# Nanobody substitutions against a Clonostachys dienelactone hydrolase domain

The target is a dienelactone hydrolase domain-containing protein from Clonostachys. Its site consists mostly of loops, bordered by helical residues, and the binder is a 122-residue nanobody.

Target sequence: MPENFDLNGWIAHGSDGNNPHTAEQIDPIIIAGINYMKGLGFSRIGAAGYCFGAKYVVRNYSHGIQCAFLAHPSFVENSEFAAIPGPLSIAAAGEDDYFPTHKRHETEEILRTTGQEYQINLFGAVEHGFAVRADPEDRVQRFAKEQAFNQALVWFNHHLGEG

Starting nanobody: QVQLVESGGGSAQPGGSLRLSCAVSGSIIGPRYSGWFRQAPGKQRELVARIRKANGYTNYADSVKGRFTISRDNGWNTVYLQSNSLKPEDSAVYYCNVEARSPFGFGDPNYWGQGTQVTVSS

All structures and binding effects here are computed estimates that await experimental confirmation. Numbering is sequential along each chain and follows no antibody scheme, and residues belong to the binder unless labelled as the target's. Each round modifies the reference, the best design so far, and is compared with it.

## CDR1 and the acidic target loops

Round 1 checks I29F+R32Y in silico, and it looks like an upgrade. F29 lies against target D97 and Y98, as isoleucine does. Y32 gives up arginine's salt bridge to target E127 but stays against that residue, and adds close contact with target Q141 while keeping the hydrogen bond to it. Broader aromatic surfaces may fit better here, although neither substitution is tested alone. This design becomes the reference.

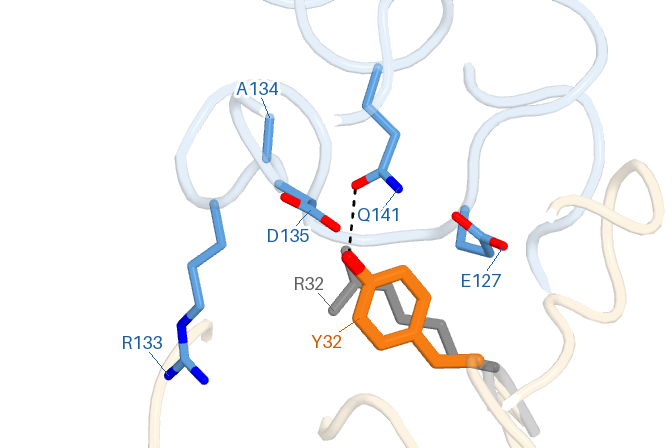
R32Y near target E127 and Q141, with the old side chain in gray, the new one in orange and target residues in blue. Here and below, any dashes link polar atoms that lie close in one sampled model; the text goes by what most predictions agree on, which may be fewer bonds.

Once G30D+G105R+D108N is introduced in round 2, predicted binding becomes far weaker. D30 adds hydrogen bonds to the target backbone but brings negative charge beside target D96 and D97. In CDR3, N108 trades a salt bridge with target R133 for a hydrogen bond, and R105 only grazes the surface. Poorer charge matching is a plausible cause, and the reference stands.

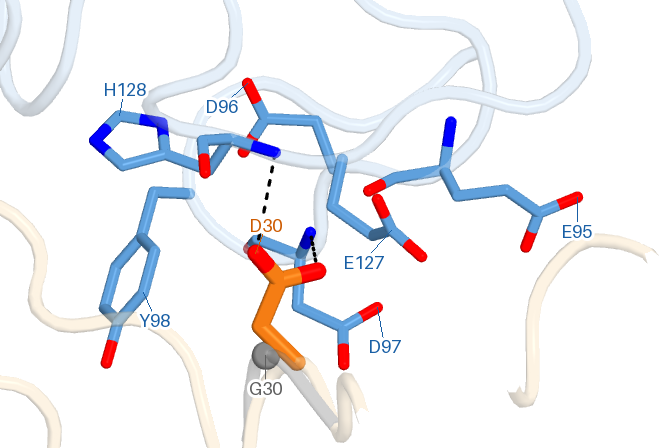
G30D beside target D96, D97, Y98 and H128.

## CDR3 around target R133

In round 3, S102T+G105V is predicted to make binding weaker. T102 gains a backbone hydrogen bond to target R133, while V105, like glycine, hardly reaches the target. Nearby, R101 loses its packing against target H128, and P103 exchanges its hydrogen bond to target S74 for closer packing there and at target F52. The loop may settle less favorably, and the pair is dropped.

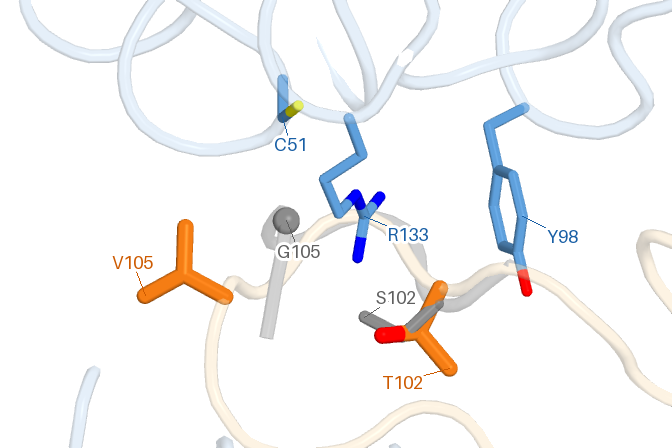
S102T+G105V with target C51, Y98 and R133.

For S102T+N110D in round 4, the computed call is worse. T102 makes only glancing contacts, as serine does, and D110 loses asparagine's faint contact with the target's N-terminus. R101 again loses its packing against target H128. These small shifts do not clearly explain the result, and the reference is unchanged.

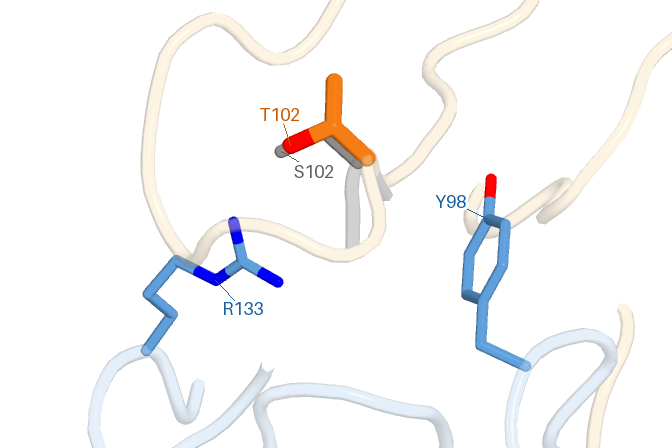
S102T near target Y98 and R133.

## CDR2 and the neighboring loops

In round 5, the model says R50M+Y57E weakens the interface. M50 cannot keep arginine's salt bridge to target D135, and E57 puts a carboxylate beside target D138, where the tyrosine ring rests in the reference. Both substitutions make CDR2 more negative opposite an acidic surface, which probably outweighs a new salt bridge from K53 to target E95. Neither is kept.

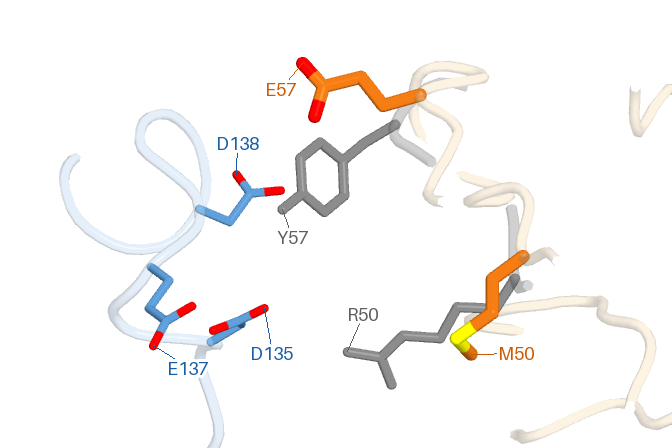
R50M+Y57E with target D135, E137 and D138.

The P31L+N55L+S102T mutant of round 6 looks like an improvement in the prediction. L55 settles against target A125, which asparagine only brushes, and the T102 backbone hydrogen-bonds to target H128 and R133. L31 in CDR1 remains peripheral. K53 gains a salt bridge to target E95 and A54 meets target V126, although packing is lost between Y57 and target D138 and between R101 and target H128.

All three substitutions enter the reference, and none can take sole credit. Because S102T also appears in two poorer variants, its effect may depend on its partners or be outweighed by them.

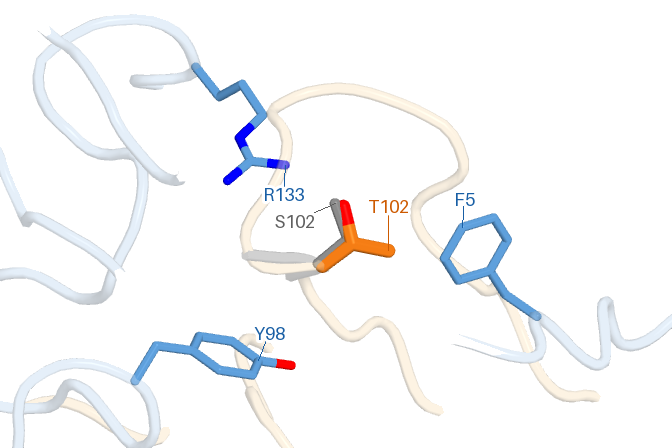
S102T with target F5, Y98 and R133.

Checked in silico, Y57F+R101K+F106S in round 7 looks like a large downgrade. F57 preserves tyrosine's contacts with target A125 and V140. In CDR3, K101 loses arginine's hydrogen bonds to the backbone of target H128 and R133, yet still holds a positive charge near the latter. S106 gives up the aromatic contact with target W10. The CDR3 losses seem the likelier cause, and the reference holds.

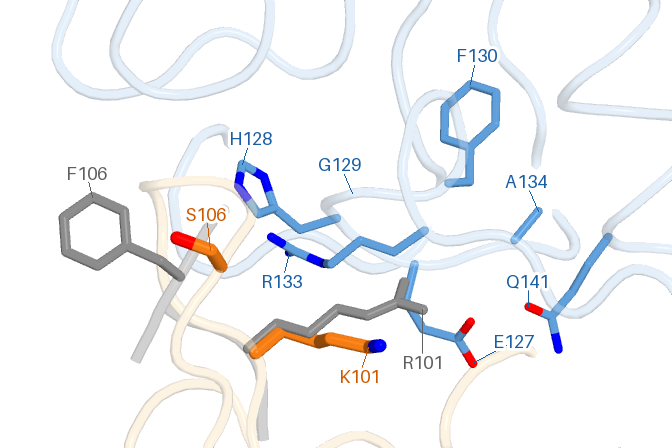
R101K+F106S near target H128, G129 and R133.

With F29I+F106P+N110D in round 8, the nanobody becomes a weaker predicted binder. I29 retains contact with target Y98 but loses target D97, P106 no longer engages target W10, and D110 stays marginal. The result is consistent with useful packing by the two phenylalanine rings, without separating their contributions. The variant is set aside.

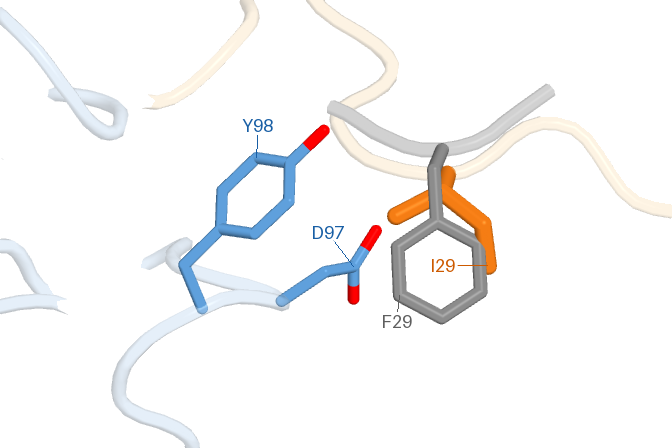
F29I beside target D97 and Y98.

On the round 9 prediction, R52K+Y57V+D108Q would make binding far weaker. In the reference, R52 forms salt bridges with target E127 and D138, Y57 covers target A125 and V140, and D108 pairs with target R133. The variant cannot be placed reliably on the target, so disruption of these contacts is only an inference. The reference remains.

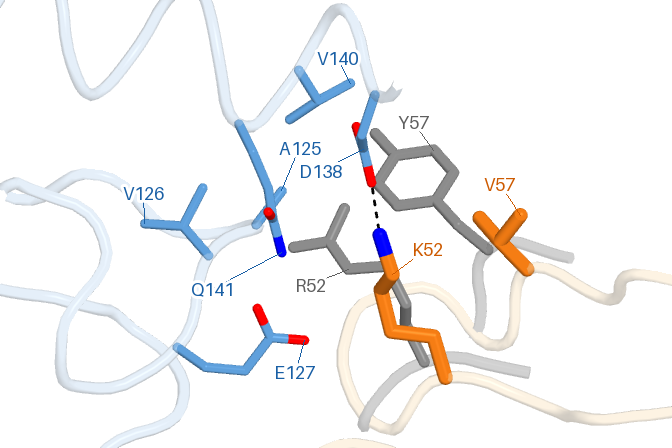
R52K+Y57V with target A125, E127, D138 and V140.

For A54P+R101Q+Y111L in round 10, the modelled verdict is far worse. P54, which has no amide hydrogen, loses the backbone hydrogen bond to target E127. Q101 removes the like charge beside target R133, but also the hydrogen bonds to the backbone of target H128 and R133. L111 stays at the fringe. The lost bonds may account for the decline, and nothing is carried forward.

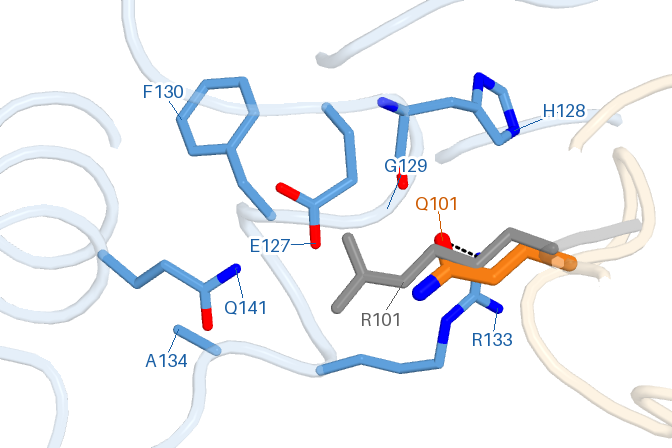
R101Q near target E127, H128 and R133.

## The CDR3 tip and its flanking contacts

In round 11, the model indicates that A100K+G105V greatly weakens the interface. In the reference, A100 has no persistent target contact and G105 only skims target C51 and R133. No dependable arrangement emerges for the variant, so contacts do not explain the result. Small residues may be needed for the loop's shape, and both are retained.

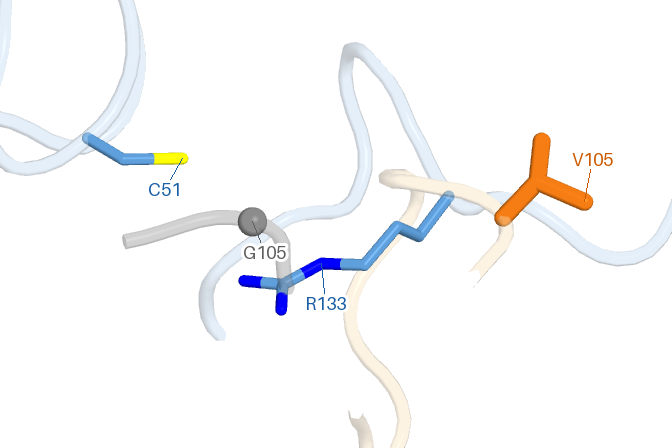
G105V near target C51 and R133, with the variant laid onto the reference pose.

The G30M+R101Y mutant of round 12 looks like a large step backward in the model. M30 lies along target D96, D97 and Y98 but loses glycine's backbone hydrogen bond to target D97. Y101 bonds to the backbone of target E95 and H128, but no longer to that of target R133, and K53 loses its salt bridge. The added bulk apparently fails to replace these polar contacts, so the reference stays.

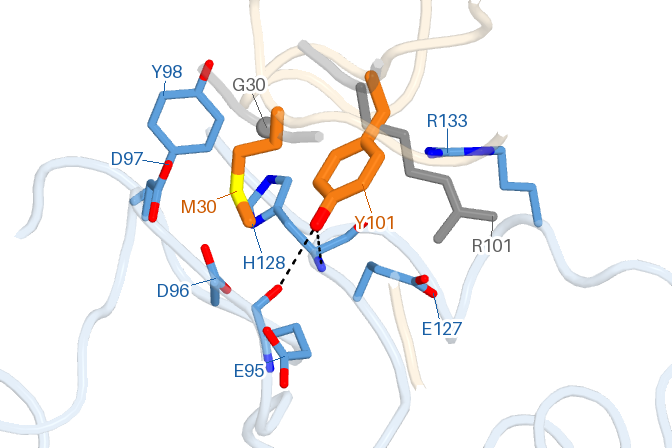
G30M+R101Y with target E95, D97, H128 and R133.

Round 13 checks G30N+P103K+D108V in silico, and it looks like a severe downgrade. The variant's position is too uncertain to assign contacts. In the reference, P103 nestles among target L7, F75 and Y98, a largely nonpolar setting that probably suits lysine poorly. Valine also cannot reproduce the D108 salt bridge, and asparagine may restrict the backbone at position 30. None is adopted.

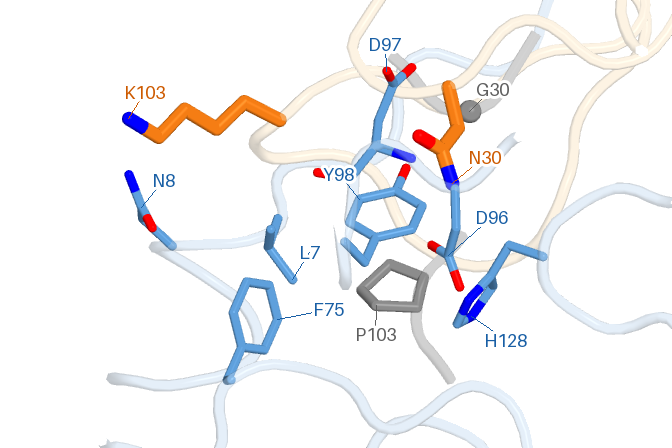
G30N+P103K near target L7, F75, D97 and Y98, with the variant laid onto the reference pose.

Once R101D+P103M is introduced in round 14, the nanobody is expected to bind far more weakly. The new contacts look favorable and do not readily explain this: D101 forms a salt bridge with target R133, and M103 extends its packing to target F52 and S74. Possible costs are the loss of arginine's bonds to the target backbone, the T102 bond to target R133 and the K53 salt bridge. The reference is kept.

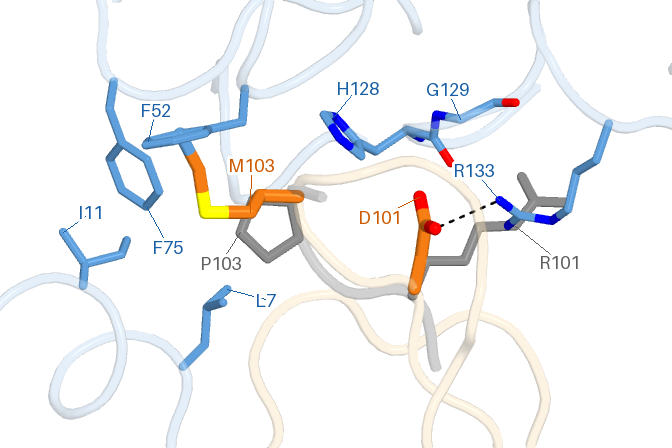
R101D+P103M with target L7, F52, F75 and R133.

In round 15, R52N+P103V is predicted to make binding far weaker. Short, neutral asparagine cannot match the R52 salt bridges, and valine removes the proline ring that may hold CDR3 in shape against target F52 and S74. Both explanations are tentative because the variant has no trustworthy placement. It is discarded.

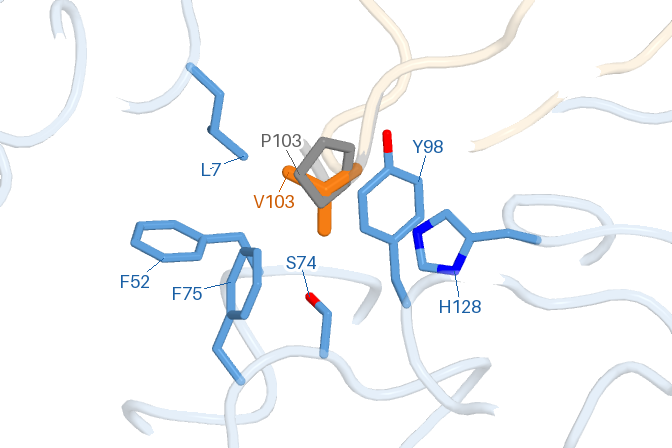
P103V among target L7, F52, S74, F75 and Y98.

For F29R+Y57N in round 16, the computed call is worse. R29 keeps contact with target D97 and Y98 and adds a hydrogen bond to the former's backbone. N57 gains a hydrogen bond to target D138 but leaves target A125 and V140. The polar gains seem not to repay the loss of the aromatic rings, and the reference is unchanged.

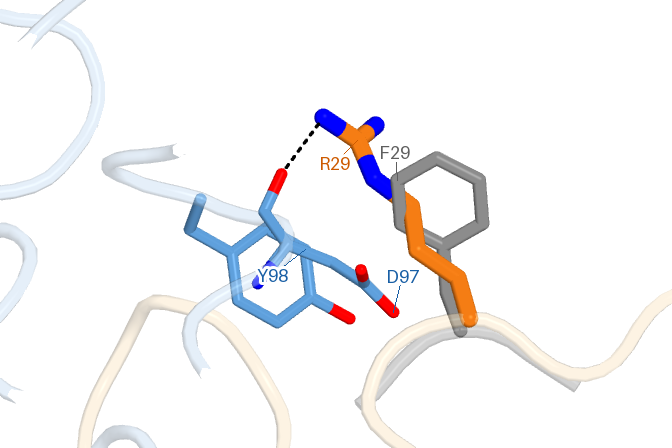
F29R beside target D97 and Y98.

## The whole interface

The best design is the round 6 reference, carrying I29F+P31L+R32Y+N55L+S102T. It is predicted to be far better than the starting nanobody, with moderate confidence in the modelled interface.

Final nanobody: QVQLVESGGGSAQPGGSLRLSCAVSGSIFGLYYSGWFRQAPGKQRELVARIRKALGYTNYADSVKGRFTISRDNGWNTVYLQSNSLKPEDSAVYYCNVEARTPFGFGDPNYWGQGTQVTVSS

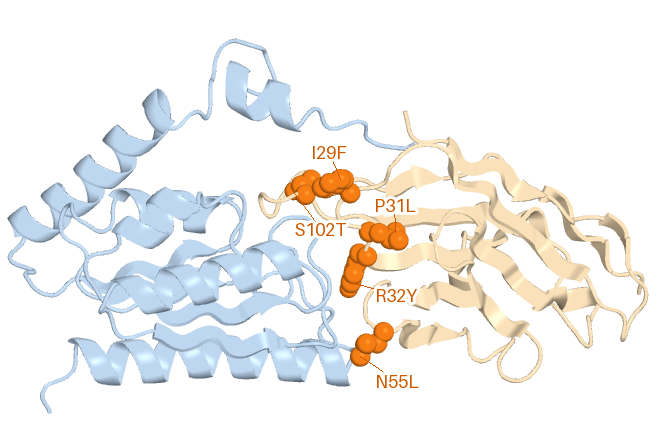
The final complex, with the target in pale blue, the binder in pale orange and side chains that differ from the start as orange spheres.

The predictions favor a nonpolar CDR3 tip, with P103 against target L7, F75 and Y98, and F106 against target W10. F104, which is never varied, lies among target F5, L7, W10, I11 and F52. Beside the tip, they favor aspartate at 108 to pair with target R133, and arginine at 101 to bond with the target backbone. Every variant replacing R101 fares far worse, despite that arginine's nearby like charge.

Opposite the acidic loops, the favored design keeps positive side chains at 50, 52 and 53, with aromatic rings at 29, 32 and 57 and leucine at 55 supplying packing. The predictions argue against acidic residues at 30 or 57, against replacing glycine at 30 or 105, and against treating added contacts as proof of a gain. Because every round combines substitutions, each of these preferences remains an inference.